Biochemist: The target is a YkgJ family cysteine cluster protein from Desulfogranum.

Target sequence: MVKKTSCDRCGACCLQGGAALHTQDLHLIQEKKLKYEDLVTVRQGELAFQPMASEAGPVAHEFLKLQGKPGSWSCKFYDEDFLRCSIYQDRPLACRVLECTAPEALLTITGKNLITRFDCIDDADPLLPLIREHDTSCPCPDLSAVSSQLDENGADKALLQSLEATVNLDLRYRTLANRKFQLPVASELFYFGRPLFQLLAPLGIAATQQEEELVLSFKHRGSR

Starting minibinder: MVFEVRVRSKKELSEDEEREFLRNLKDILRIYLFFRGGLNVEVEIDEDEGEVVFEADLDEDELKELVENVQGLFPGVKIRARRIQ

Predicted complex (target, then binder):
């Protein structure tokens, strides 16, 4: 019966990933309390866990969330050594409404009124034309459908060739952004989302550099 | 511990081939190191040695895993590392 109205700062939820951003959080970005290097675009077609879900599901509409630490899903702002959030006073709505033992408030806002990179990027940002071109020419594949097709048919050559083309085009956009605008790799998460070759790896699709391009191959998943 | 990691082609390449090889290697490696390696490091080209070089704060087990993973991504390279701190 006791309702928790504040965070105990134990870090359990922060270690499970950074919060998705809602319309109410836009001011944090506008006021520079959150920078683009703190954010990641989750693209349509990716697989992601909803709060309290036991399985990852397909993302229907892209959205922004807080980045994890490099190489991790843990929220970048949680300091495990000092057991505190470094942005506690300015934490997003999802973090503010979270009640660890009774998550009903969080569940009522989950998936609603999410913002995207396009709600944040200034119309005059010189990267915007490149980002829009990448968005249309390099969509994230429907990873749920790709996974199902691999399970049924294995290493379909046409599927791998199609994915390979998209993976290499994705890398060319990222390379151009880095070379022309000195875009740091952490900002690529905001502007482009996660690189496609990394998104394919959990499905058993390995990438190997041959000459100037990545070549994809399929390896069985699980205990086979 | 801090290791200096250097990556070069297994093949002998012409000057133009080497320049393009190193450029591509740097471009892909910087992305890989961040997203898979958990490393936000500066990746540089050493033109005199014909290598890509970076420094990483890793223990020996982490270094071994990194080298194996980079070798898997780039089968056409040789990788060497030395402790510098």
């Amino acid at each position: 019966m006791v309702k928790k109205t504040s965070c105990d700062r134990c870090g359990a939820c922060c270690l499970q990933g950074g919060a998705a951003l809602h319309t109410q959080d836009l001011h944090l970005i506008q006021e520079k309390k959150l920078k683009y290097e703190d954010l990641v675009t989750v693209r349509q077609g990716e697989l992601a866990f909803q709060p309290m879900a036991s399985e990852a599901g397909p993302v229907a509409h892209e959205f922004l969330k807080l980045q994890g630490k490099p190489g991790s899903w843990s929220c970048k702002f949680y300091d495990e050594d000092f057991l505190r959030c470094s942005i506690y006073q300015d934490r997003p709505l999802a973090c503010r409404v979270l009640e660890c033992t009774a998550p009903e408030a969080l569940l009522t806002i989950t998936g609603k009124n999410l913002i995207t990179r396009f709600d944040c990027i200034d119309d005059a940002d010189p990267l915007l034309p490149l980002i829009r071109e990448h968005d249309t020419s390099c969509p994230c594949p429907d990873l749920s459908a790709v996974s199902s097709q691999l399970d049924e048919n294995g290493a379909d050559k046409a599927l791998l060739q199609s994915l390979e083309a998209t993976v290499n085009l994705d890398l060319r956009y990222r390379t151009l952004a880095n070379r022309k605008f000195q875009l740091p790799v952490a900002s690529e998460l905001f502007y482009f989302g996660r690189p496609l070759f990394q998104l394919l790896a959990p499905l058993g699709i390995a990438a190997t550099q041959q000459e100037e391009e990545l070549v994809l191959s399929f390896k069985h998943r699980g205990s086979r | 511990m801090v290791f200096e990691v250097r990556v070069r082609s297994k093949k002998e390449l012409s000057e133009d081939e080497e320049r393009e090889f190193l450029r591509n290697l740097k471009d892909i490696l910087r992305i890989y190191l961040f997203f898979r390696g958990g490393l936000n490091v500066e990746v540089e080209i050493d033109e005199d040695e014909g290598e890509v070089v970076f420094e990483a704060d890793l223990d020996e087990d982490e270094l071994k895993e990194l080298v194996e993973n980079v070798q898997g991504l780039f089968p056409g390279v040789k990788i060497r590392a030395r402790r510098i701190q």

Structural biologist: Every structure and effect here is computed, not measured, with each effect resting on how a prediction model rates the interface.

Biochemist: What does the binder mutant D27S/F34L/F74E do?

Structural biologist: D27 forms a salt bridge with target R179, F34 lies against target P70, V185, A186 and L189, and F74 meets target Q209. The mutant is predicted to destabilize the complex severely. No reliable binding mode emerges, perhaps because a charge pair and aromatic packing disappear together.

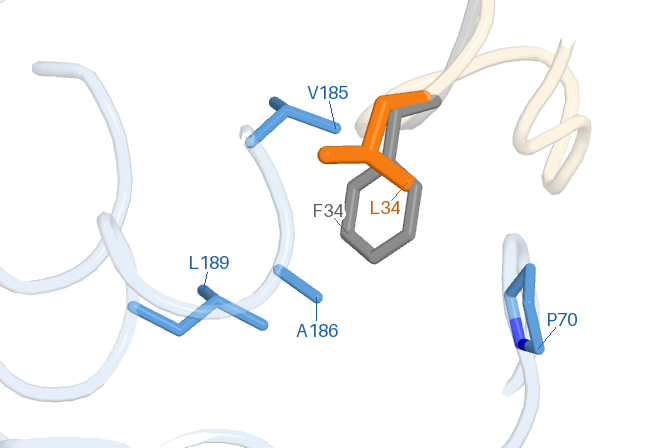
F34L overlaid on the starting pose near target P70, V185, A186 and L189, with the old side chain gray, the new orange and the target blue. In every panel, a dashed line is a polar contact in that particular model; the description keeps to bonds found in a majority of the models.

Biochemist: And E20Y/R30Q/N40F?

Structural biologist: E20 sits near the like-charged target E212, and N40 grazes target V185. R30 pairs with target E188 and hydrogen-bonds to the target backbone at R174. Strong destabilization is predicted, and the binder's placement becomes uncertain. Glutamine cannot keep the salt bridge, which is one possible cause.

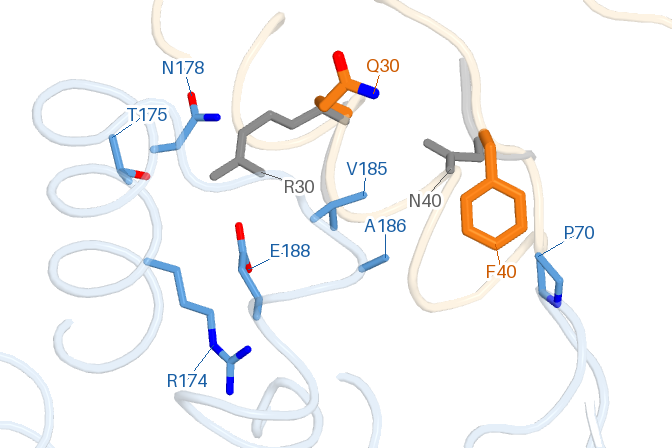
R30Q/N40F overlaid on the starting pose near target R174, N178, V185 and E188.

Biochemist: How about I31L/G38S/L39V?

Structural biologist: I31, in the first helix, packs against target R174, P195 and F197, while loop residues G38 and L39 skim target P70. This mutant is predicted to stabilize the complex and becomes the incumbent. L31 trades target R174 for V185, and binder R30 now bonds to the target's L183 backbone. S38 and V39 make no lasting contact, though they could act through the loop's shape.

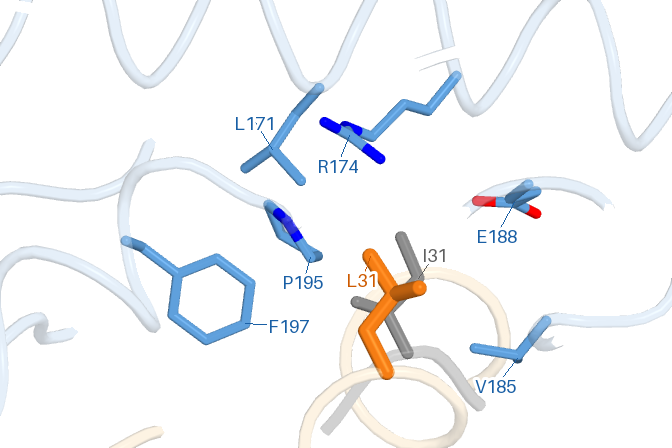
I31L among target R174, V185, P195 and F197.

Biochemist: What happens with N24M/D27A/Y32L?

Structural biologist: N24 hydrogen-bonds to target Q209, D27 pairs with target R179, and Y32 brushes target F197 and Q198. These substitutions are predicted to destabilize the complex. M24 reaches target L171 and E213, but A27 and L32 make only glancing contact. The new packing probably cannot repay the lost polar interactions.

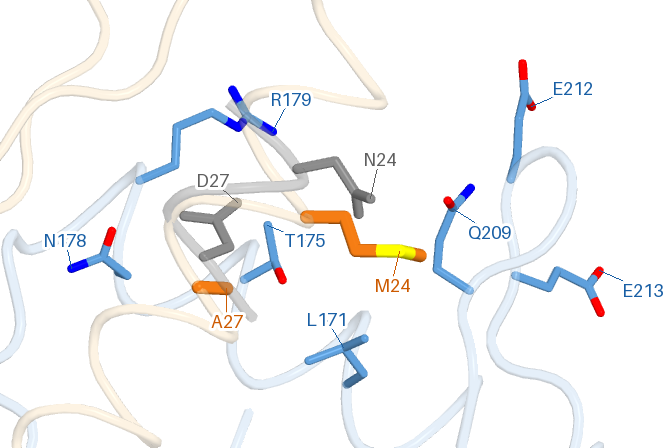
N24M/D27A beside target L171, R179, Q209 and E213.

Biochemist: And E20R/R30A/G72R?

Structural biologist: In the incumbent, E20 pairs with target R179 and R30 with target E188, while G72 grazes target A207 and T208. The prediction is a large destabilization, without a dependable pose. Both salt bridges become impossible, and R20 may also repel target R179.

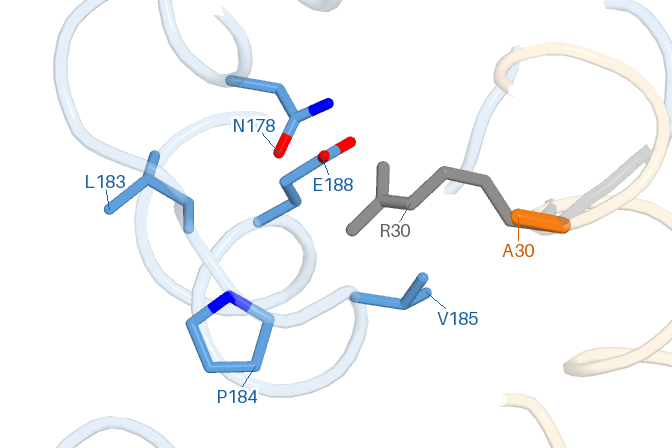
R30A overlaid on the incumbent's pose near target L183, V185 and E188.

Biochemist: What about N24Q/R36H/G37S?

Structural biologist: N24 has its hydrogen bond to target Q209, and R36 and G37 lightly touch the target's P70–G71 loop. Predicted stability is essentially unchanged, so the incumbent stays. Q24 rests on target E212, H36 remains peripheral, and S37 makes a backbone hydrogen bond with target P70. Either these contacts matter little or gains offset losses.

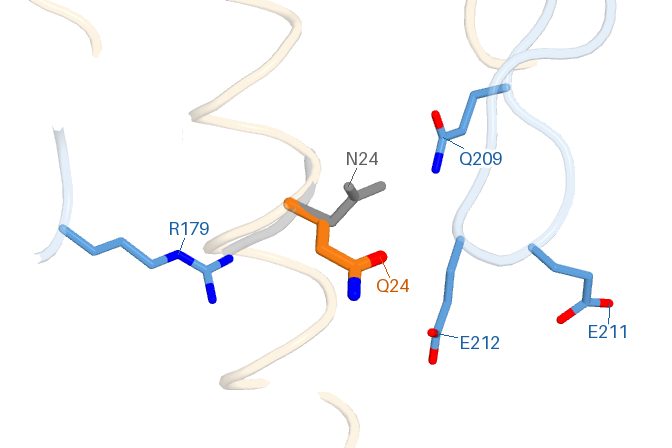
N24Q near target Q209 and E212.

Biochemist: How does L31D/F34M fare?

Structural biologist: L31 contacts target V185, P195 and F197, and F34 covers target V185, A186 and L189. The pair is predicted to destabilize the complex. D31 puts a negative charge on a hydrophobic patch close to target E188, which is likely costly. M34 keeps target L189 but leaves V185 and A186.

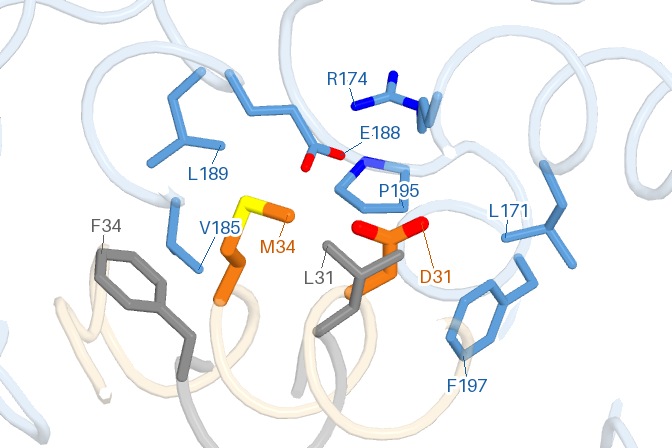
L31D/F34M among target V185, E188, L189, P195 and F197.

Biochemist: And Y32N/P75I?

Structural biologist: Y32 is at the fringe of target F197 and Q198, and P75 rests on target T208. Destabilization is predicted. Yet N32 gains a hydrogen bond to target Q198 and I75 adds target Q210, so the contacts don't explain it. Proline may help shape the binder's loop.

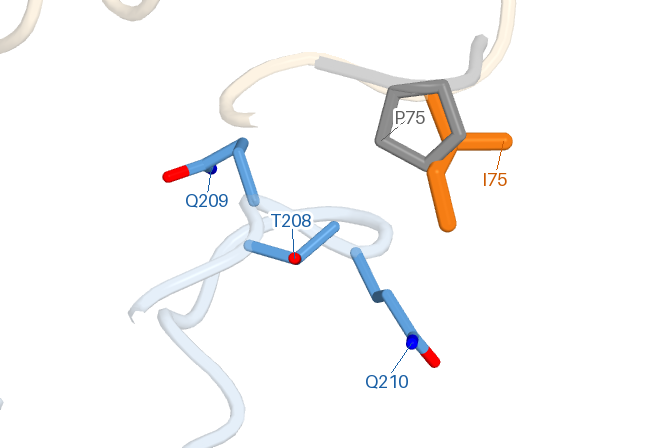
P75I beside target T208, Q209 and Q210.

Biochemist: What does N24H/G72N/L73Y do?

Structural biologist: N24 bonds to target Q209. In the second helix, G72 skims target A207 and T208, while L73 packs on target A207 and shares a backbone hydrogen bond with target Q209. The mutant is predicted to destabilize the complex greatly, and its docking is unresolved. Tyrosine's hydroxyl might suit that nonpolar site poorly, but the other substitutions could equally be responsible.

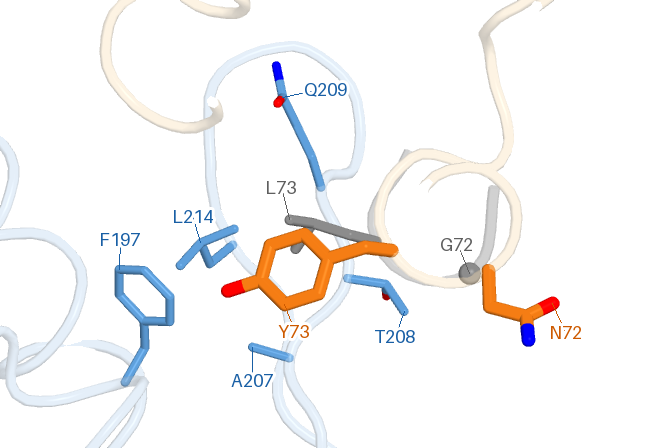
G72N/L73Y with target F197, A207, T208, Q209 and L214.

Biochemist: How about L31I/G37T?

Structural biologist: L31 sits on target V185, P195 and F197, and G37 grazes target P70 and G71. This is predicted to destabilize the complex. I31 swaps target V185 back for R174, and T37 hardly reaches target P70. The contacts offer no clear cause, although a branched threonine may strain the helix end.

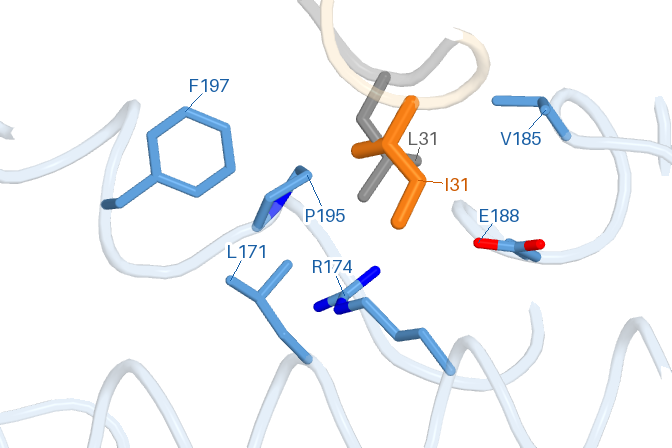
L31I near target R174, V185, P195 and F197.

Biochemist: And R30Q/F74A/P75N?

Structural biologist: R30 engages target L183, V185 and E188, while F74 and P75 lie on target Q209 and T208. Predicted destabilization is severe, with no trustworthy arrangement of the chains. The mutant plausibly loosens separate attachment points at once.

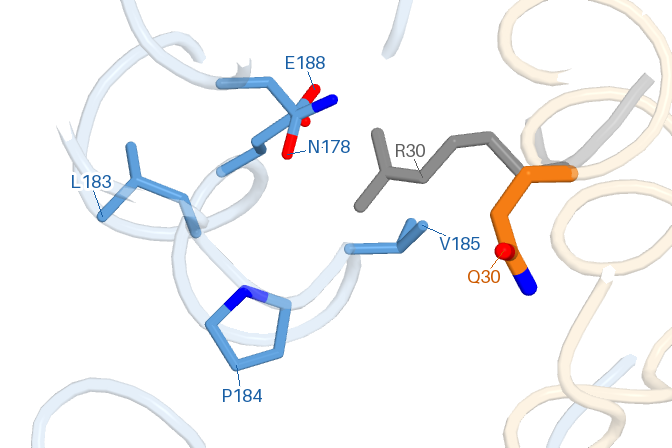
R30Q overlaid on the incumbent's pose near target L183, V185 and E188.

Biochemist: What happens with L31I/L73F?

Structural biologist: L31 still contacts target V185, P195 and F197, and L73 meets target A207 and Q209. The pair is predicted to stabilize the complex, making this the incumbent. I31 keeps target P195 and F197. F73 retains its backbone bond and spreads across target F197, A207 and L214, while binder K11 gains a salt bridge with target E211. Since L31I also appeared in a less stable mutant, the ring's broader hydrophobic packing is the likelier source, though it is not tested alone.

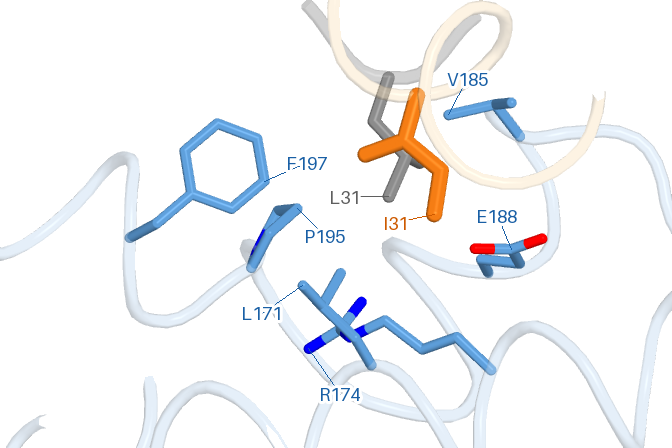
L31I with target V185, P195 and F197.

Biochemist: And R23H/F34K/P75E?

Structural biologist: R23 leans on target R179 despite their like charges, F34 covers target V185, A186 and L189, and P75 now only skims target T208 to Q210. The mutant is predicted to destabilize the complex sharply. H23 largely withdraws, E75 bonds through its backbone to target Q209, and K34 bonds to the target's V185 backbone. Those bonds probably cannot make up for replacing a ring with a charged side chain on a nonpolar surface.

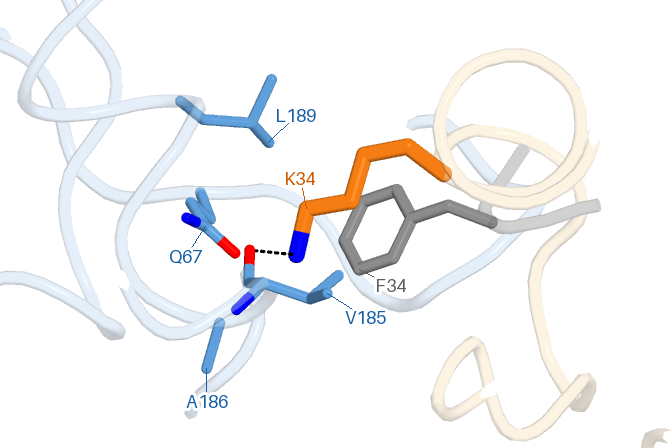
F34K beside target V185, A186 and L189.

Biochemist: What about S14D/I28L/R36M?

Structural biologist: I28 packs against target L171, whereas S14 and R36 have no persistent partner. Stabilization is predicted, and this mutant takes over as incumbent. L28 spans target L171 and Q209, M36 settles on target F197 and Q198, and binder F35 gains a backbone hydrogen bond to target Q198. D14 stays out of contact. Wider nonpolar coverage seems the likely benefit, without singling out one substitution.

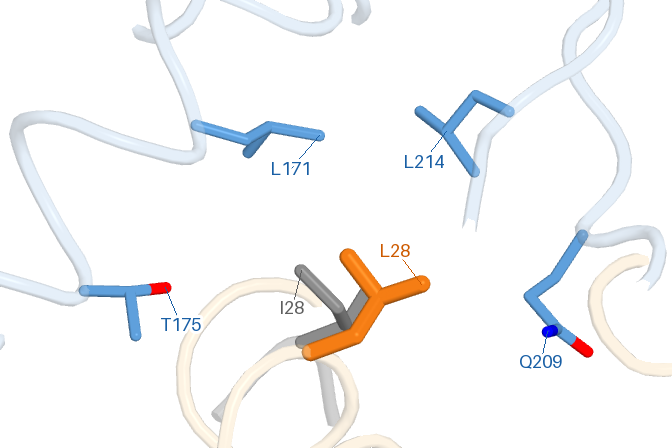
I28L near target L171, T175, Q209 and L214.

Biochemist: How does L28Y/R30Q/F34M fare?

Structural biologist: L28 touches target L171 and Q209, R30 now bonds to target R174, N178 and E188, and F34 covers target V185, A186 and L189. A major destabilization is predicted, with no convincing pose. Losing the arginine's charge and the phenylalanine's ring may both contribute, and tyrosine could crowd position 28.

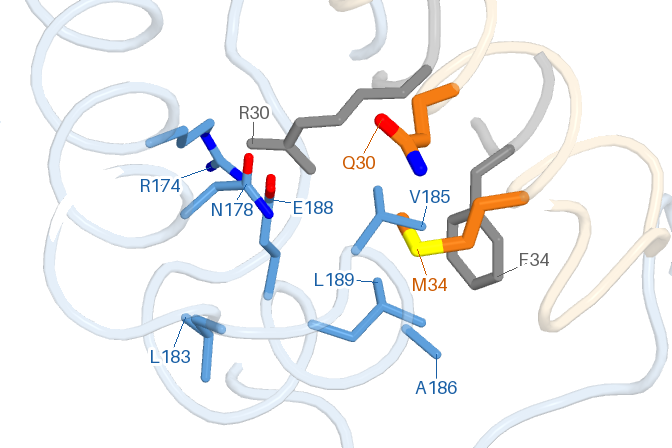
R30Q/F34M overlaid on the incumbent's pose near target N178, V185, E188 and L189.

Biochemist: And F35D/F73N?

Structural biologist: F35 lies across target V185, E188, L189, P195 and Q198, and F73 across target F197, A207 and L214. The pair is predicted to destabilize the complex heavily. D35 retains only target Q198, N73 only the backbone bond to target Q209, and binder M36 loses its packing. Small polar side chains apparently cannot cover these hydrophobic patches.

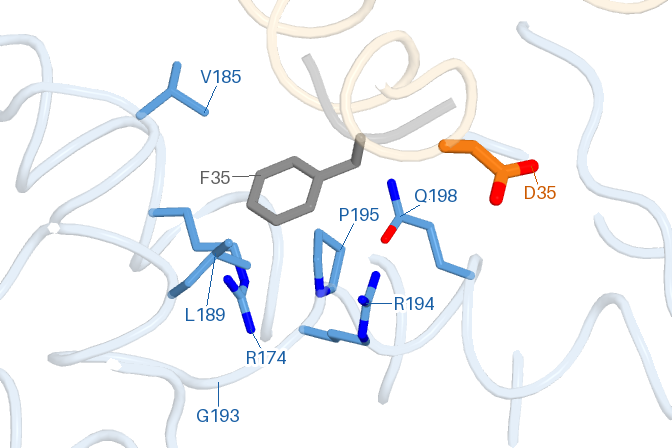
F35D among target V185, L189, P195 and Q198.

Biochemist: What does R23I/R30K/I31F do?

Structural biologist: R23 rests on target R179, R30 links target R174, N178 and E188, and I31 packs on target L171, R174 and F197. The mutant is predicted to destabilize the complex substantially. I23 keeps target R179 and K30 keeps the salt bridge, but F31 moves toward target V185, L189 and P195. The pose shifts, and binder D27 loses target T175 and R179. The ring may be too bulky there, or lysine may not reproduce arginine's hydrogen-bonding geometry.

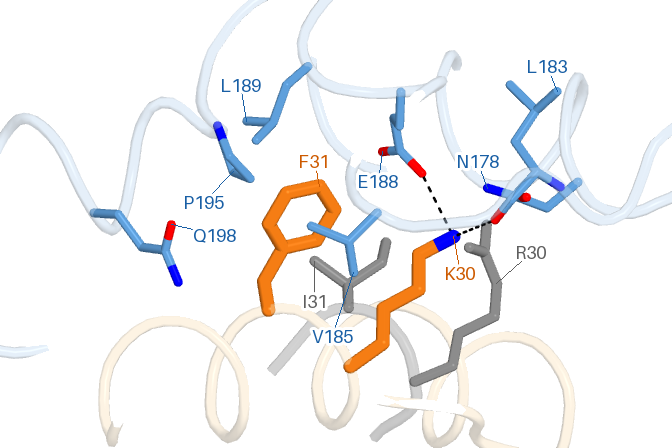
R30K/I31F near target N178, V185, E188, L189 and P195.

Biochemist: Which design comes out best overall?

Structural biologist: The one carrying I28L/R36M/G38S/L39V/L73F plus S14D, with position 31 back at isoleucine. It is predicted to form a far more stable complex than the starting design, with a confidently modelled interface.

Final sequence: MVFEVRVRSKKELDEDEEREFLRNLKDLLRIYLFFMGSVNVEVEIDEDEGEVVFEADLDEDELKELVENVQGFFPGVKIRARRIQ

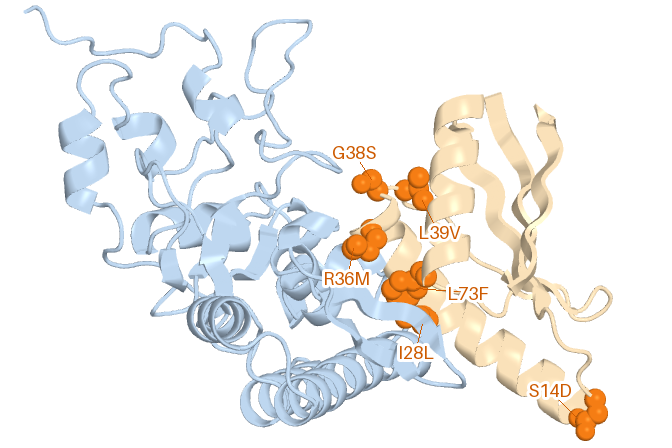
The whole final complex, with the target pale blue, the binder pale orange and side chains that differ from the start as orange spheres.

Biochemist: So what does this target want from a binder?

Structural biologist: The predictions favor broad hydrophobic packing flanked by charge pairs. On the binder's first helix, they favor phenylalanines at 34 and 35 over target V185 and L189, and isoleucine or leucine at 31 against target F197. Leucine at 28 meets target L171, and methionine at 36 meets target F197 and Q198. From the second helix, phenylalanine at 73 covers target F197, A207 and L214 while its backbone bonds to target Q209, with binder F74 and P75 retained alongside.

For polar anchors, they favor aspartate at 27 facing target R179, and arginine at 30 facing target N178 and E188. Every mutant replacing R30 is predicted to be much less stable, even with lysine.

They disfavor charged or small polar side chains at 31, 34, 35 and 73, and possibly an aromatic ring at 28 or 31. New hydrogen bonds do not appear to compensate for lost hydrophobic packing. Because the substitutions all come in combinations, each single-position preference remains an inference.